# Fitting a helical minibinder to a Variovorax surface protein

A tryptophan, flanked on its strand by an arginine and a serine, is the landmark of this site on a surface antigen domain-containing protein from Variovorax sp. Helices, loops and neighbouring strands complete the surface, which faces a 72-residue minibinder with two helices.

Target sequence: MRSTFFPLALAALLIGGQASAINLRFLKNTPASHFNDEDASLFQAALDKTLNDSASDAPVEWSNAKTGGKGTITPVKAYQAGGRKCRDVRIANSHSGLKAEGTYKFCQNANKRWSLTS

Starting binder: DDEDDEIAAAIRAARRIKRRLERRVDRIMRRVERRGGGEDSMTPDEREELMRLHQLIEYLEIFIVFNLYQLQ

Structure prediction before any mutation:
């Protein structure tokens, strides 16, 4: 951690310092970087369900009690682009005290495999 | 098959890009630390860039996890 100011401003820097430590920790570390194989499988099952269940607007949750990993995948948009079925989803994951969320765009190939396009 | 080869190549490319972004984060943080390392040592532009880099790194992590699963 940093400089001699850290202990003297503990109350103020704990508020700003926790935000700063969280920012520093999050800069290269993300929830997905901590997934073990089971976390990844649970996440993928939830993602597959969300992408393939075109009739549902319901969020799909996943969780791993062994690691504390969890997330929510929410349908956002369904459309066609370039002759392909496409879906936008919001992915919000948490793992190891880290949280991240974003919108991800998937399009389905002719062989029915999904590709992450952006 | 050819699609699996394309996916494997995409994973390798994503890992290379992620490493470059991580090195960029390291360079920015070293500059901040050289200025004393407190919160007022980080400029607003640096904070914005670090936030964008964090978002891109998570995107690449999700990209890698997803595409690794496709190869199983």
């Amino acid at each position: 951690m940093r400089s001699t100011f850290f202990p003297l401003a503990l109350a103020a820097l704990l508020i700003g310092g926790q935000a700063s430590a969280i920012n520093l920790r999050f800069l290269k570390n993300t929830p997905a970087s901590h997934f073990n194989d089971e976390d990844a499988s649970l996440f993928q099952a939830a993602l597959d369900k969300t992408l393939n269940d075109s009739a549902s607007d319901a969020p799909v949750e996943w969780s791993n009690a062994k690691t504390g990993g969890k997330g929510t995948i929410t349908p956002v948009k369904a459309y066609q682009a370039g002759g392909r079925k496409c879906r936008d989803v919001r992915i919000a994951n948490s793992h190891s005290g880290l949280k991240a969320e974003g919108t991800y765009k998937f399009c389905q190939n002719a062989n029915k495999r999904w590709s992450l396009t952006s | 098959d050819d699609e699996d080869d394309e996916i494997a190549a995409a994973i390798r490319a994503a890992r290379r890009i992620k490493r470059r972004l991580e090195r960029r984060v390291d360079r920015i943080m070293r500059r901040v630390e050289r200025r004393g390392g407190g919160e007022d040592s980080m400029t607003p532009d640096e904070r914005e860039e670090l936030m964008r880099l964090h978002q891109l790194i998570e995107y690449l992590e999700i990209f890698i996890v997803f595409n690794l699963y496709q190869l199983q």

All structures and changes in binding here come from computation, not experiment. Each step makes substitutions in the template, the best binder so far, and is compared with it.

## Step 1

Q: What do R47→H, E58→D and Q70→D do in helix 2?

A: The binder is predicted to bind far more weakly. Shortening E58 trades its hydrogen bond to target T30 for one to target Y104 and gives up packing on the target's A32 and A100. H47 finds target L24, while position 70 stays peripheral. The pose also shifts, pulling parts of helix 1 off target L27, so blame is hard to assign.

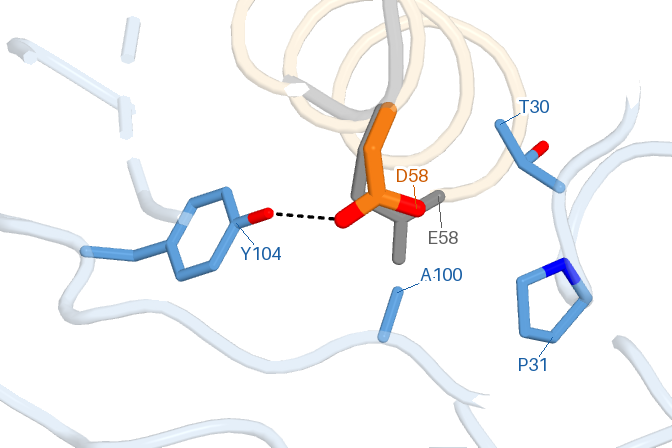
E58→D near target T30, A100 and Y104, with the old side chain gray (overlaid on the new pose), the new one orange and the target blue. Only one of the repeated predictions is pictured each time, with dashes for its possible hydrogen bonds; only those that persist from model to model count as bonds in the text.

## Step 2

Q: What about M29→I in helix 1, with E58→Y and E61→D in helix 2?

A: This version is predicted to bind more tightly. Tyrosine offers both a broad ring and a hydroxyl: Y58 packs against the target's T30, P31, A100, E101 and Y104, and hydrogen-bonds to its N93 and nearby backbone. D61 takes over the bond to target T30 that E58 supplied. I29 keeps target L24 and exchanges L27 for R25.

The pose shifts, adding a salt bridge from binder E33 to target R25. The three substitutions share the credit and enter the template.

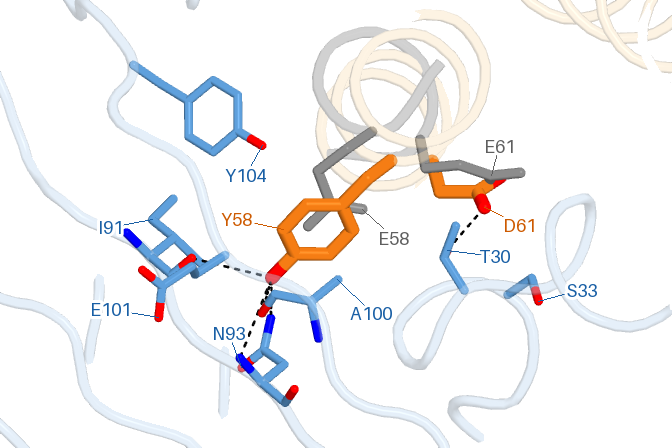
E58→Y and E61→D with target T30, S33, N93, A100 and Y104.

## Step 3

Q: How do Y59→K and Q70→N fare in helix 2?

A: Predicted binding weakens. Y59 lies against the target's Y104, L116 and S118; the slimmer lysine misses L116, as does binder F66 now. N70 makes no steady contact. Lost hydrophobic cover may contribute, but neither substitution is isolated.

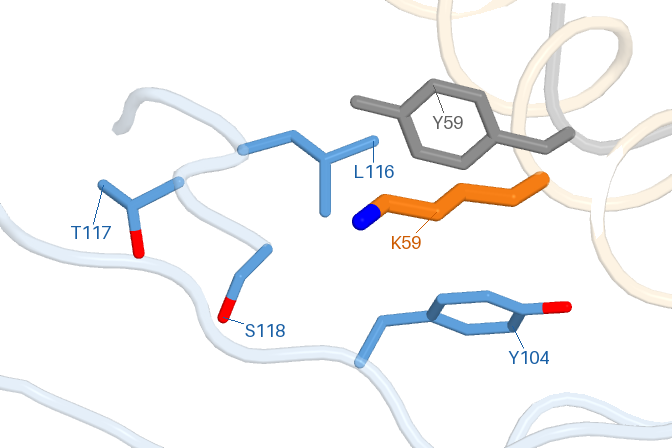
Y59→K beside target Y104, L116 and S118.

## Step 4

Q: What follows from V32→S in helix 1, plus Y59→R and Y69→L in helix 2?

A: The design is expected to bind much more weakly. R59 loses target L116 but hydrogen-bonds to the backbone of target S118. L69 keeps target Q44 and adds A40, while position 32 has no steady contact before or after. These contacts do not explain so large a drop.

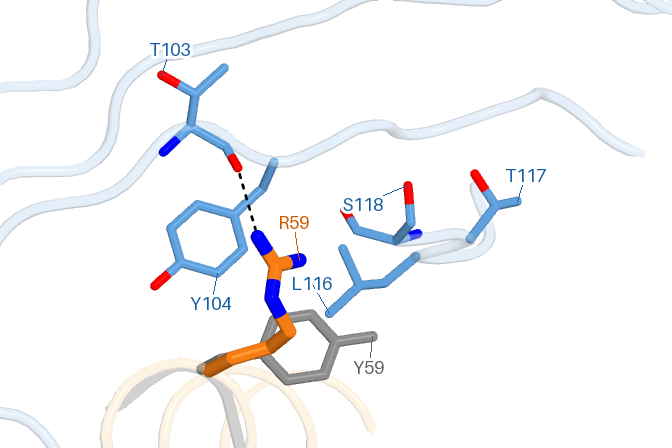
Y59→R beside target Y104, L116 and S118.

## Step 5

Q: What happens with S41→W in the binder's loop and Y58→N?

A: Predicted binding is about the same, and the template stays. Neither residue at 41 engages the target. N58 gives up most of the tyrosine's network, packing on target A100 and hydrogen-bonding to target Y104. Binder I62 regains the target's A32 and Y104, which may compensate.

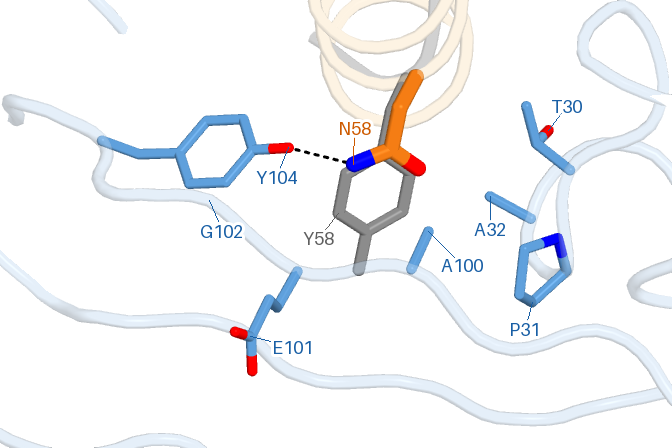
Y58→N among target T30, A100, E101 and Y104.

## Step 6

Q: And E39→D in the loop, with Y58→W and Y59→Q?

A: Binding is predicted to be far weaker. D39 no longer reaches the target's I22 and L24, and Q59 keeps only target Y104. W58 packs widely and bonds to target Y104 and the E101 backbone, but loses the tyrosine's hydrogen bonds. Broad packing alone evidently does not secure a good outcome.

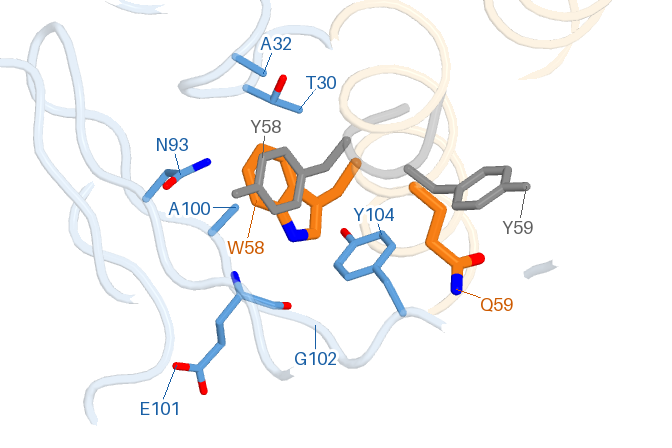
Y58→W and Y59→Q near target T30, N93, E101 and Y104.

## Step 7

Q: What do tyrosines do at opposite ends of the binder, E3→Y and F66→Y?

A: The pair is predicted to bind more weakly. Y3 still hydrogen-bonds to target R113, but a neutral ring cannot keep glutamate's salt bridge, and the bond to target N111 goes too. Y66 gains a bond to the backbone of target W114 while losing its neighbours S115 and L116. Either change could be responsible.

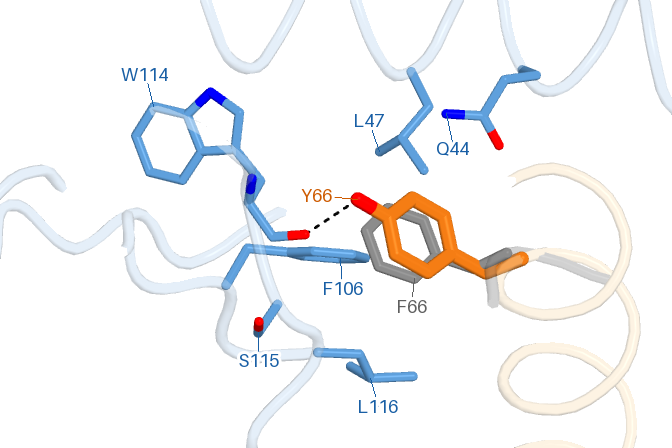
F66→Y near target L47, F106, W114 and L116.

## Step 8

Q: How does helix 2 respond to L50→E and Y59→L?

A: Predicted affinity hardly moves, so neither is kept. E50 rests against target L27, which leucine only grazes. L59 retains just target Y104, suggesting that the tyrosine's reach to target L116 and S118 is dispensable in this combination.

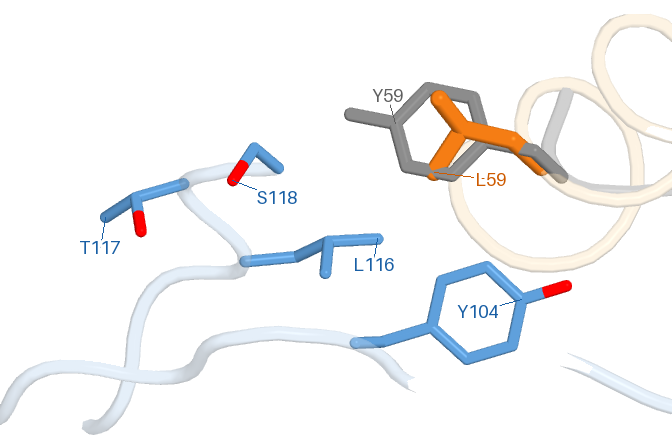
Y59→L beside target Y104, L116 and S118.

## Step 9

Q: What comes of shortening two glutamates, E22→A in helix 1 and E39→D?

A: The prediction is essentially unchanged, as is the template. A22 still touches target K28. D39 again lets go of the target's I22 and L24, so that loss alone seems unlikely to explain step 6.

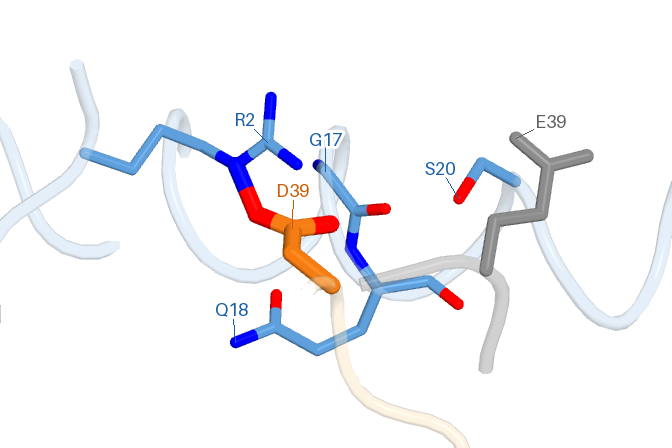
E39→D near target G17, Q18 and S20, with the old binder overlaid on the new pose.

## Step 10

Q: What is the effect of Q55→L and D61→P in helix 2?

A: This design is predicted to bind far more weakly, and its placement is too uncertain to read contacts from. In the template, Q55 skims the target's E101 and G102, while D61 bonds to its T30. Proline cannot make that bond and lacks the backbone NH a helix needs, making it a plausible culprit.

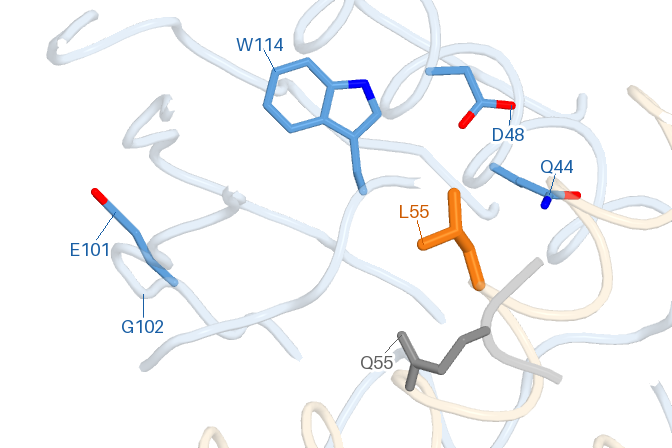
Q55→L with target Q44, D48, E101, G102 and W114.

## Step 11

Q: What about V25→I in helix 1, with I62→L and F66→N in helix 2?

A: Modelled binding holds level, and nothing carries forward. I25 touches target K28 as valine does. L62 adds target Y104 to its contacts with the target's F43 and I91. N66 abandons the ring's broad packing but hydrogen-bonds to target Q44 and the W114 backbone, apparently a fair exchange.

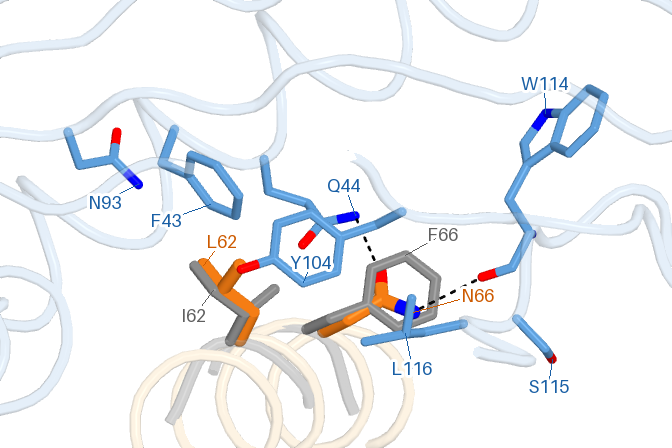
I62→L and F66→N near target F43, Q44, Y104 and W114.

## Step 12

Q: What if V25→I is paired with E22→Q, also in helix 1?

A: Tighter binding is predicted, and both join the template. Q22 still packs on target K28 and now hydrogen-bonds to its backbone, something an amide donor can do and a carboxylate cannot. The larger I25 reaches target L27. Further along, binder D26 gains a salt bridge to target R25, and binder V32 meets target I22. V25→I brings no evident gain in step 11, hinting that Q22 or the pairing matters.

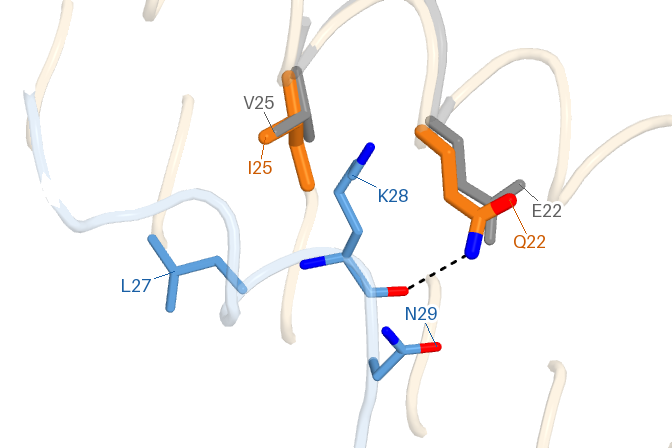
E22→Q and V25→I against target L27, K28 and N29.

## Step 13

Q: How do I62→L and F66→N behave on this template?

A: They leave predicted binding much as it is and are not adopted. L62 again adds target Y104, and N66 again replaces packing with bonds to the target's Q44 and W114.

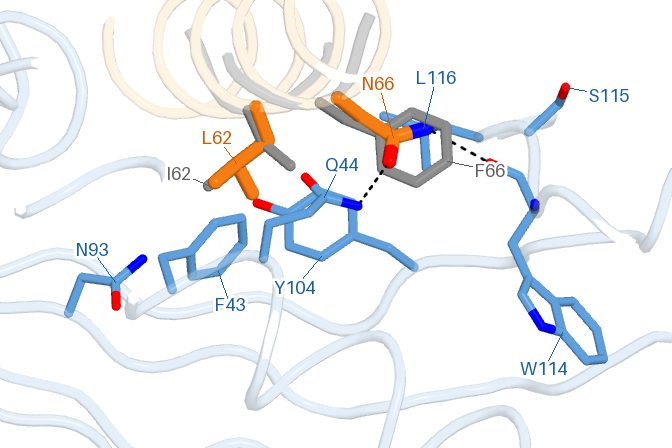
I62→L and F66→N among target F43, Q44, Y104 and W114.

## Step 14

Q: What happens when Y59→K accompanies F66→N?

A: No real change in binding is predicted, so the template stands. K59 loses target L116, and N66 forms its usual bonds. Lysine at 59 is therefore not always costly, which cautions against blaming it alone for step 3.

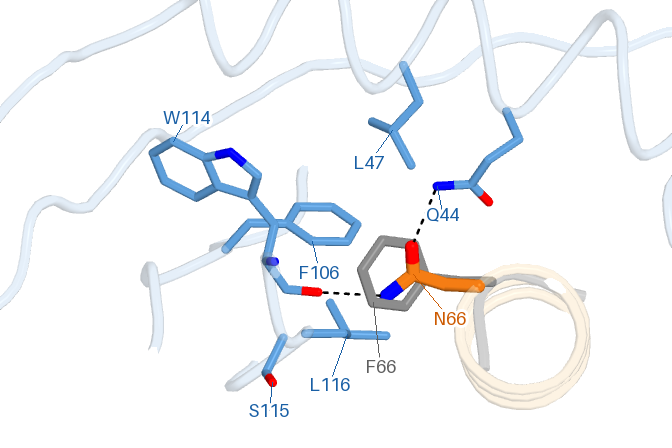
F66→N near target Q44, L47, F106 and W114.

## Step 15

Q: And two asparagines, F66→N and Q70→N?

A: Expected binding is again comparable, and neither is retained. N66 repeats its polar exchange. N70 engages target R113 and the W114 backbone, where Q70 makes only glancing contact, yet the extra hydrogen bonds bring no clear benefit.

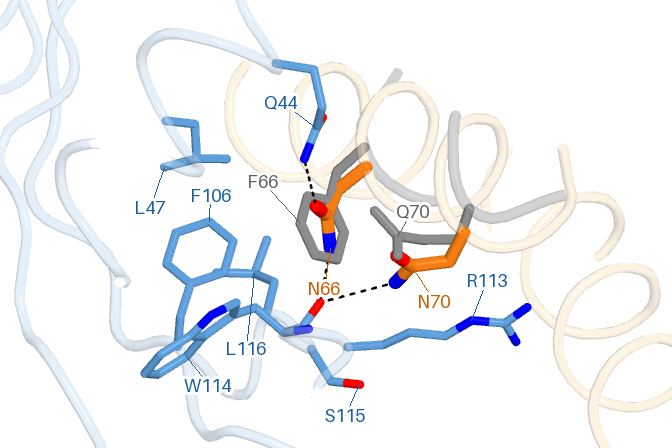
F66→N and Q70→N near target Q44, R113 and W114.

## Step 16

Q: What do H54→Q, Y59→K and Q70→N do together in helix 2?

A: The trio is predicted to bind more weakly. H54 bonds to the backbone of target L27 and packs on both L27 and T30; Q54 keeps only the L27 packing. K59 misses target L116, and N70 merely brushes target R113. Binder V32 and E33 also lose contacts around target I22.

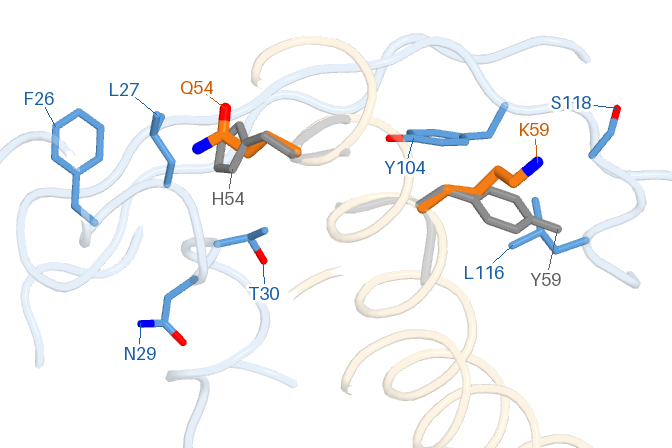
H54→Q and Y59→K with target L27, T30, Y104 and L116.

## Step 17

Q: How do H54→Q and Q70→N fare with Y59 left in place?

A: Weaker binding is still predicted, so the drop does not require K59. Q54 scarcely meets the target, and helix 1 again slips from target I22, although the backbone of N70 bonds to target R113. Since Q70→N is tolerated in step 15, suspicion falls on losing histidine's compact, hydrogen-bonding ring.

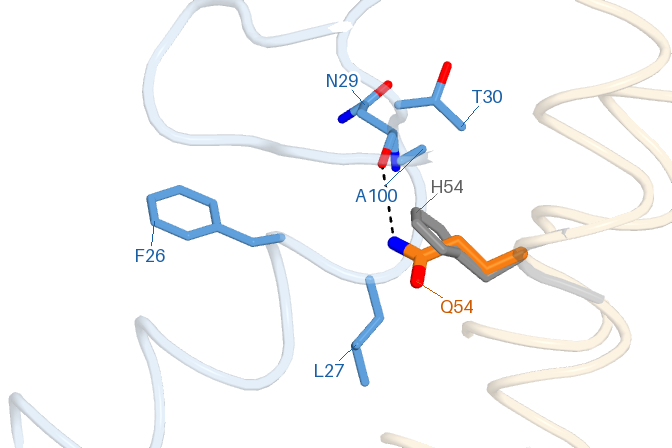
H54→Q beside target L27, N29 and T30.

## Step 18

Q: What results from G38→N in the loop and D61→S?

A: The model predicts weaker binding. Position 38 only skims target I22 either way. D61 bonds to the target's T30 and S33 and packs on its A32 and S33, whereas serine keeps just the T30 bond. Binder H54 and I57 also lose target T30. The branched carboxylate probably ties this region together better than one hydroxyl can.

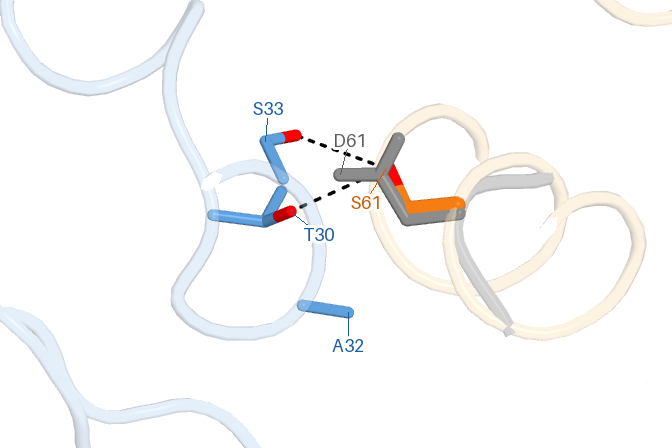
D61→S beside target T30, A32 and S33.

## What this target wants

The best design is the template from step 12, carrying E22→Q, V25→I, M29→I, E58→Y and E61→D. It is predicted to bind far more tightly than the start, with a confidently modelled interface.

Final binder: DDEDDEIAAAIRAARRIKRRLQRRIDRIIRRVERRGGGEDSMTPDEREELMRLHQLIYYLDIFIVFNLYQLQ

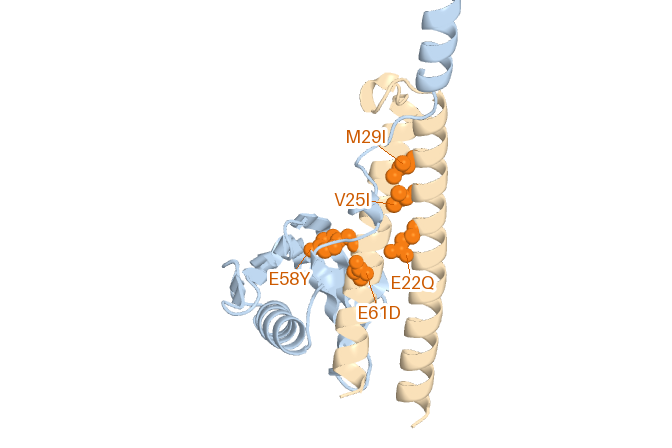
The final complex, with the target pale blue, the binder pale orange and side chains that differ from the start as orange spheres.

Along helix 1, the predictions favor an amide at 22 for the backbone of target K28, and isoleucines at 25 and 29 against the target's L24 to K28 stretch. Acids at 3, 26 and 33 meet the target's R113, K28 and R25.

In helix 2, they favor H54 and D61, holding the target's L27 backbone and its T30 and S33. Tyrosine suits 58, though asparagine is tolerated, and an aliphatic residue suits 62, against target F43 and I91. Position 66, beside target W114, accepts phenylalanine's packing or asparagine's hydrogen bonds. Tyrosine is the safer choice at 59, where replacements are neutral at best.

Because substitutions come in groups, the warnings are tentative. The predictions argue against proline or serine at 61, glutamine at 54, aspartate or tryptophan at 58, arginine or glutamine at 59, and tyrosines at 3 and 66 together.